# Review of a minibinder against a bacterial BrnT family toxin

Target, a BrnT family toxin: MSAFEYDEAKSQANLEKHGISFSDAQAIWADPDALEVQARSEDEPRFLVIGMIGQKHWSAVVTYRGTITRLISVRRSRKSEVYLYES

Starting design, a 63-residue minibinder: DPNRLYRFEVSVSAGGKRATFIVETYSRGPDAPVVTYDREGVRREFPSWRAAIRFFRERLRAQ

The site combined a target strand and its flanking loops, from Pro32 to Arg40, with the target's C-terminal end, from Tyr83 to Ser87. The binder's first strand paired with the target strand through backbone hydrogen bonds, while its helix lay against target Leu35, Val37 and the C-terminal residues. All structures and outcomes here were computed predictions, and none was measured in a laboratory. Each design was made from the incumbent, the best design so far, and compared with it.

1. Isoleucine in place of Trp49, on the binder's helix, left predicted binding about the same. The tryptophan had rested against target Val37 and Leu84, whereas the smaller isoleucine only grazed Leu84. The large ring therefore seemed dispensable, but the starting design remained the incumbent.

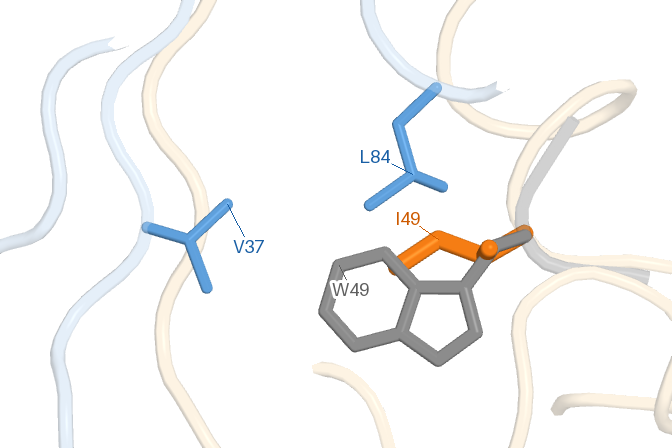
Isoleucine in place of binder Trp49, beside target Val37 and Leu84, with the old side chain gray, the new one orange and target residues blue. In every panel, a dashed line is a polar contact in that particular model; a bond that most other predictions lack is treated as absent in the text.

2. Tyrosine in place of Trp49 also made no appreciable difference in the model and was not kept. This smaller, more polar aromatic side chain still met target Leu84 but no longer reached Val37, which suggested that the helix did not need that contact.

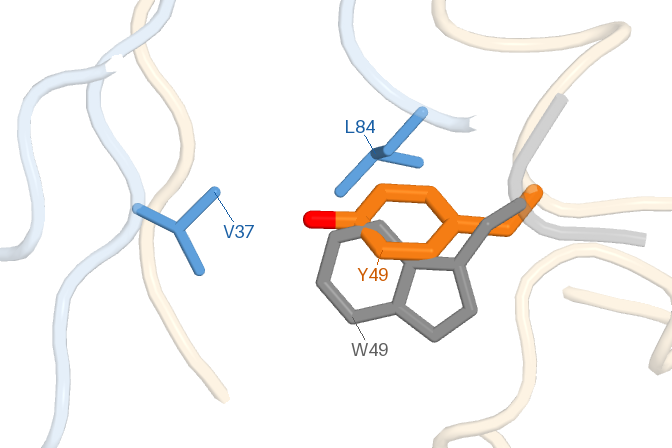
Tyrosine in place of binder Trp49, with target Val37 and Leu84.

3. Aspartate in place of Ser13, on the binder's first strand, was predicted to diminish binding. The serine had sat against target Asp33, and the model could not place the altered binder with confidence. Repulsion between neighboring carboxylates was a plausible cause, though there was no reliable structure to support it. Serine stayed.

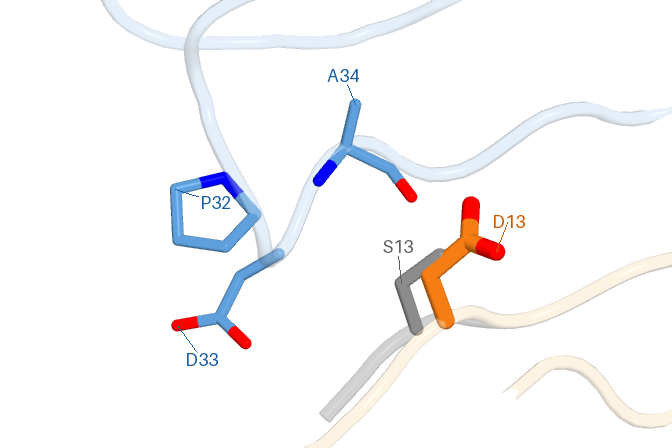
Aspartate in place of binder Ser13, with target Pro32, Asp33 and Ala34.

4. With aspartate in place of Glu9, on the same strand, the predicted effect was neutral. The backbone hydrogen bond to target Gln38 persisted, and the shorter acid settled against target Arg40 in a salt bridge. Exposed charge pairs often gain little over their interactions with water, which may have applied here. The incumbent stood.

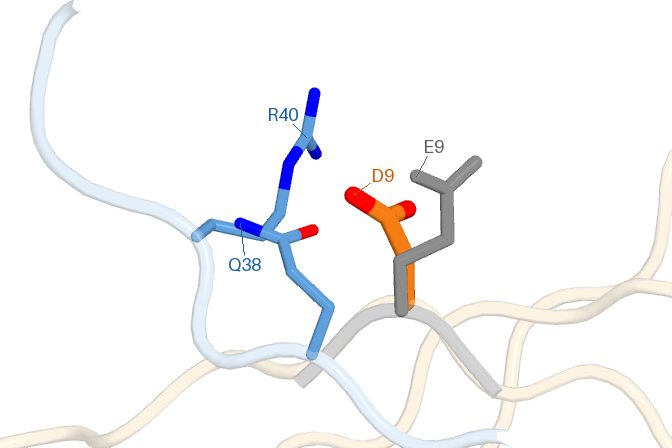
Aspartate in place of binder Glu9, with target Gln38 and Arg40.

5. Arginine in place of Glu9, together with histidine in place of Arg18 on the second strand, made the design neither more nor less likely to bind, by the model. Arg9 kept the backbone bond to target Gln38 and lay against Gln38 and Phe47, while His18 gave up the salt bridge to target Glu36. Hydrogen bonds also appeared from binder Gly15 to target Pro32 and from binder Arg50 to target Ser87. Gains and losses may have cancelled, and neither substitution was retained.

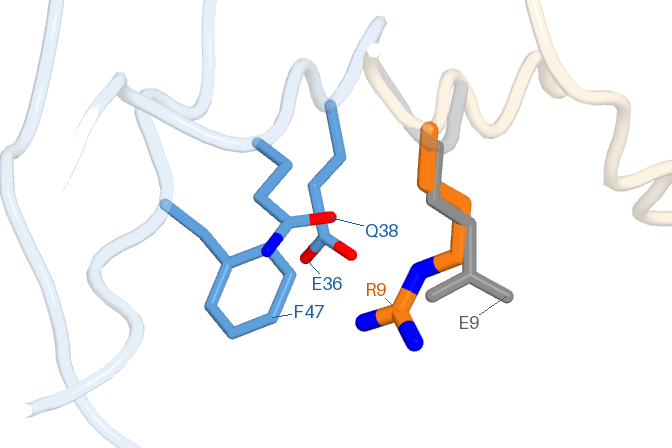
Arginine in place of binder Glu9, with target Glu36, Gln38 and Phe47.

6. Lysine in place of Arg57, on the helix, scarcely moved the prediction. Arginine's broad guanidinium group had hydrogen-bonded to the backbone of target Asp33, Tyr85 and Ser87, and lysine kept only the link to Tyr85. A long, positively charged donor appeared to be enough, but it offered no advantage and arginine remained.

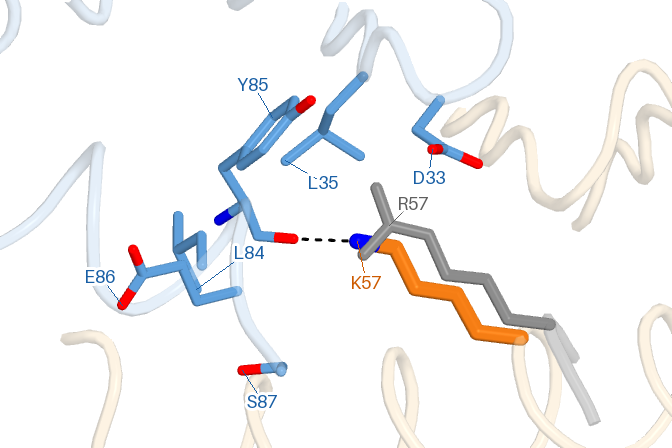
Lysine in place of binder Arg57, with target residues including Asp33, Tyr85 and Ser87.

7. Leucine in place of Trp49 was predicted to boost binding greatly, and this design became the incumbent. Leucine kept the tryptophan's contact with target Leu84 and dropped the one with Val37. Binder Arg50 gained a hydrogen bond to the backbone of target Tyr83, and binder Glu9 gained one from its backbone to target Gln38, although it also neared the like-charged Glu36. Tyrosine had met Leu84 too, and isoleucine was just as small, so neither that contact nor size explained the gain. Leucine's particular shape may have let the helix seat better.

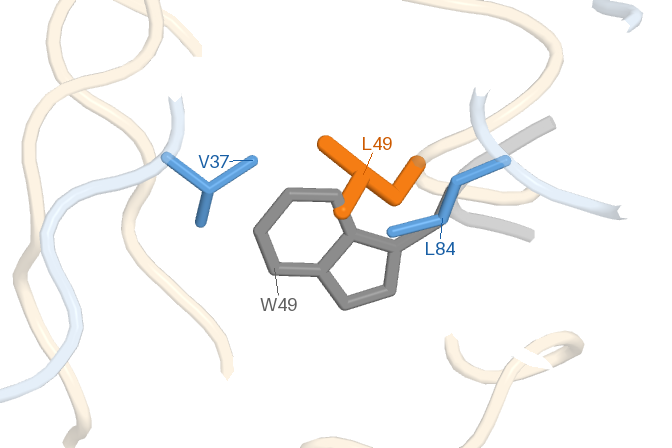
Leucine in place of binder Trp49, with target Val37 and Leu84.

8. Valine in place of Ile53, a helical turn further on, had a negative predicted effect and was dropped. Valine touched the same target residues, Leu35, Leu84 and Ser87, but binder Arg50 lost its hydrogen bonds to target Ser87 and the Tyr83 backbone. Being one carbon shorter, valine probably filled this largely hydrophobic patch less well and shifted the helix.

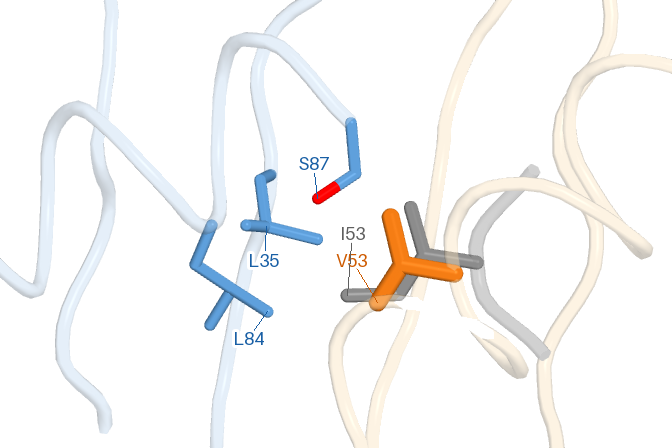
Valine in place of binder Ile53, with target Leu35, Leu84 and Ser87.

9. Methionine in place of Val12 on the first strand, combined with tyrosine in place of Arg57, made the design far less likely to bind, by the model. Val12 had lightly brushed target Ala34 and Leu35, and Arg57 had bonded to the target backbone at Asp33, Tyr85 and Ser87. No dependable arrangement of the complex emerged afterward. Crowding by methionine or loss of the positive donor could have been responsible, but the two could not be separated, and both substitutions were discarded.

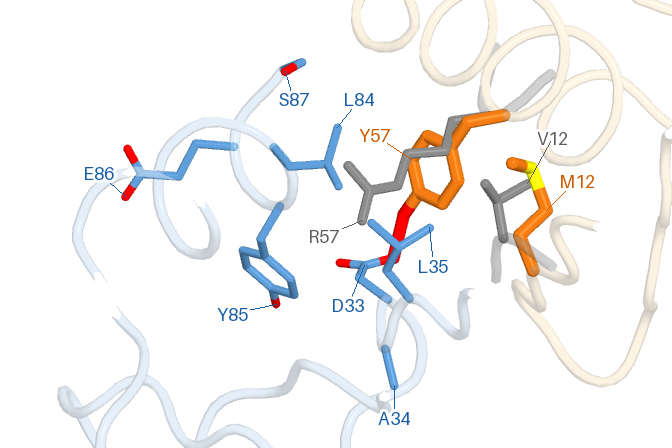
Tyrosine in place of binder Arg57 and methionine in place of binder Val12, with target residues including Asp33, Ala34, Leu35, Tyr85 and Ser87.

10. Threonine in place of Val10, in the middle of the first strand, was predicted to diminish binding sharply. Valine had packed against target Val37, whereas threonine only skimmed Leu35, Glu36 and Val37. The two side chains were close in shape, so the likely cost was a polar hydroxyl where a methyl group had served a hydrophobic contact. Valine was kept.

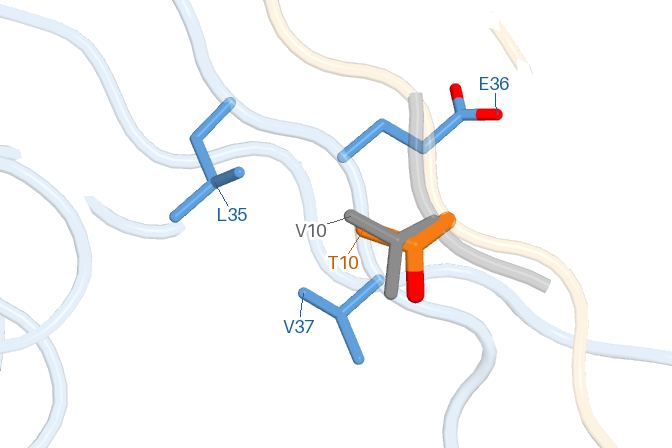
Threonine in place of binder Val10, with target Leu35, Glu36 and Val37.

11. For methionine in place of Arg18, paired with aspartate in place of Ser27 in a binder loop, the predicted effect was positive, and both were carried forward. The salt bridge from Arg18 to target Glu36 disappeared, and neither new residue touched the target consistently, nor had Ser27. The backbone bond to target Pro32 moved from binder Ala14 to Gly16, and the backbone of binder Gly15 bonded to target Asp33. These contacts did not clearly explain the gain, and neither substitution could be credited alone.

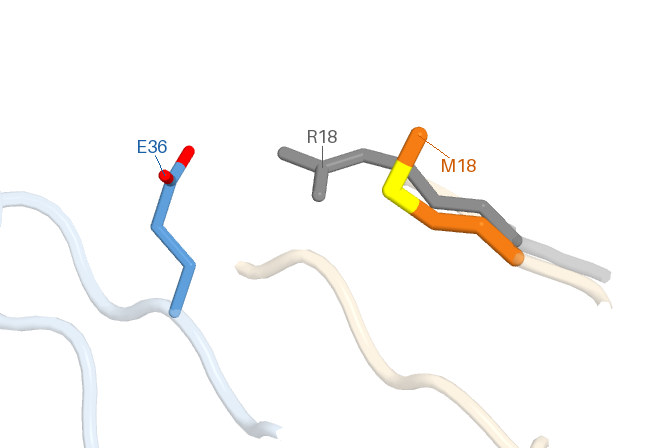
Methionine in place of binder Arg18, with target Glu36.

12. Alanine in place of Val34, on the binder's third strand, left the design about as likely to bind, by the model. Neither side chain made lasting contact with the target. Elsewhere, binder Arg28 bonded to the backbone of target Gln38, and binder Pro30 met target Ser80 and Tyr83. The added contacts brought no net benefit, so the incumbent was unchanged.

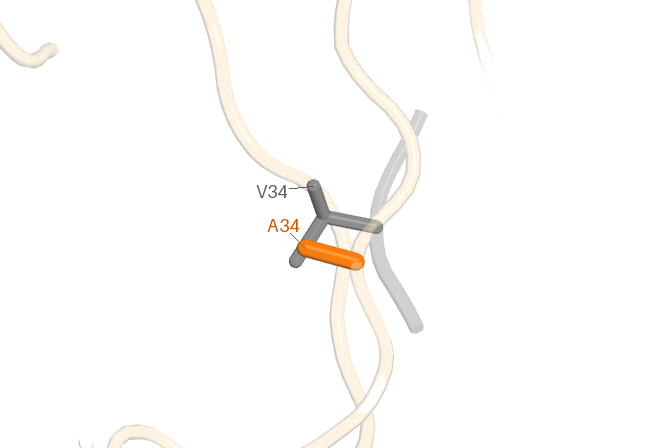
Alanine in place of binder Val34, with no target residue near enough to be drawn.

13. Leucine in place of Phe21, on the second strand, was predicted to boost binding and joined the incumbent. Position 21 had no stable contact with the target before or after. Binder Arg28 gained a bond to the backbone of target Gln38, and binder Pro30 came against target Tyr83. Binder Ala14 regained its backbone bond to target Pro32, replacing the bonds from Gly15 and Gly16. Repacking within the binder may have helped, but similar loop contacts had brought no gain in design 12, so they were not a full explanation.

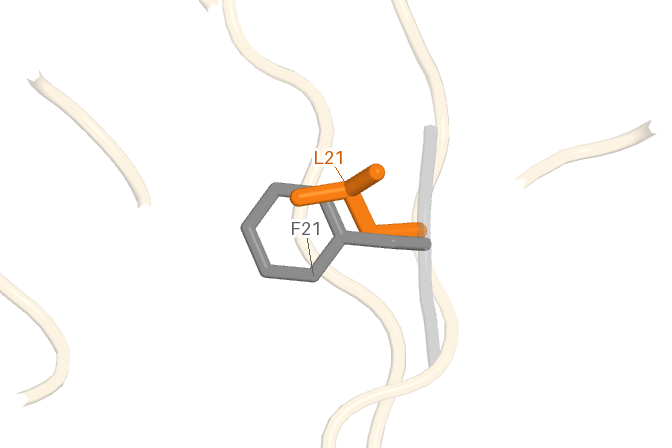
Leucine in place of binder Phe21, with no target residue near enough to be drawn.

14. Tryptophan in place of Phe8, on the first strand, had a strongly negative predicted effect and was rejected. Phenylalanine had covered target Val37 and Gln38, but tryptophan held only Gln38. The binder's loop also let go, with Arg28 losing target Gln38, and Pro30 and Asp31 losing contacts with target Tyr83. The larger ring probably did not fit the same space and disturbed the loop.

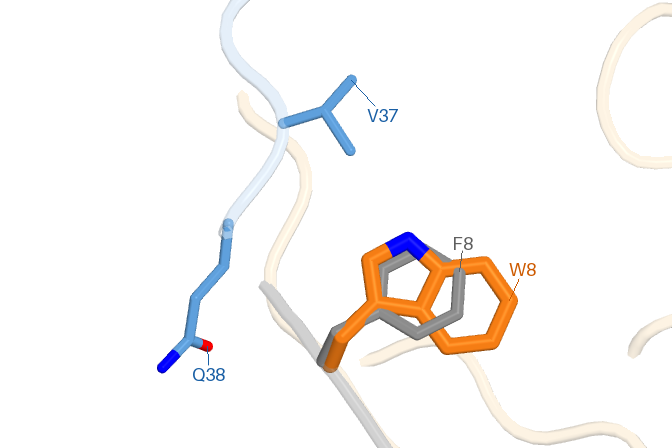
Tryptophan in place of binder Phe8, with target Val37 and Gln38.

15. Tyrosine in place of Arg28 in that loop, with leucine in place of Arg50 on the helix, was predicted to diminish binding severely. Tyr28 leaned on target Arg40 instead of bonding to the Gln38 backbone. Leu50 still lay against target Tyr83, Leu84 and Ser87 but could not supply arginine's hydrogen bonds to Tyr83 and Ser87. Binder Pro30 and Asp31 lost contacts with Tyr83 as well, and the bonds near target Pro32 switched back to binder Gly15 and Gly16. Losing the arginines' hydrogen bonds was a plausible cause, though each one's share was unknown. Both arginines stayed.

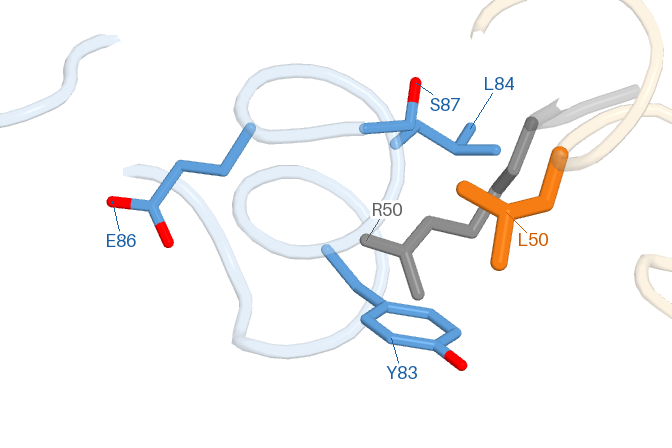
Leucine in place of binder Arg50, with target Tyr83, Leu84, Glu86 and Ser87.

16. Leucine in place of Arg28 made the design less likely to bind, by the model, and was not adopted. The bond to the backbone of target Gln38 vanished, and leucine found no lasting partner on the target. Binder Pro30 and Asp31 left target Tyr83, while binder Gly15 and Gly16 gained bonds to target Asp33 and Pro32. Since the loop had also loosened in the design with Tyr28, arginine appeared to tether it.

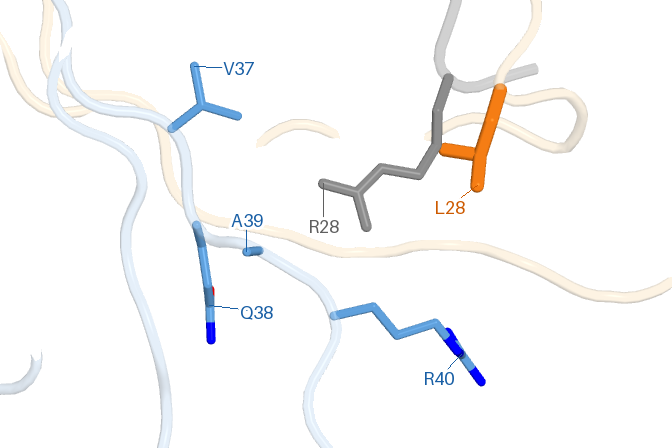
Leucine in place of binder Arg28, with target Val37, Gln38, Ala39 and Arg40.

The best design overall was design 13, which carried Met18, Leu21, Asp27 and Leu49. By the model, it was far more likely to bind than the starting design, and its interface was predicted with confidence.

Final design: DPNRLYRFEVSVSAGGKMATLIVETYDRGPDAPVVTYDREGVRREFPSLRAAIRFFRERLRAQ

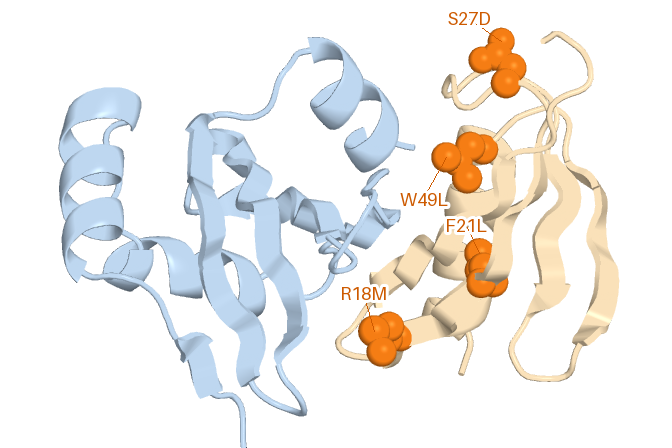
The whole final complex, with the target pale blue, the binder pale orange and the side chains that differ from the start as orange spheres.

The predictions favored a binder strand whose backbone paired with target Gln38, Glu36, Ala34 and Pro32, here through positions 9, 11, 13 and 14. Target Val37 was best served by the hydrophobic Phe8 and Val10, while binder position 9 appeared to accept either charge. On the helix, the model preferred leucine at 49 against target Leu84 and isoleucine at 53 against Leu35 and Leu84. Around these, it favored long, positive hydrogen-bond donors: Arg28 for the target Gln38 backbone, arginine or lysine at 57 for the Tyr85 backbone and, less certainly, Arg50 for Tyr83 and Ser87. Binder Pro30 and Asp31 on target Tyr83, and a salt bridge from binder Arg61 to target Asp33, added to the interface but were never varied.

The predictions argued against extra bulk at binder position 8, a polar group at 10, an acid at 13, leucine at 28 and a shorter side chain at 53. Salt bridges to target Glu36 or Arg40 appeared unnecessary, whereas leucine at 21 improved predicted binding without any steady contact of its own.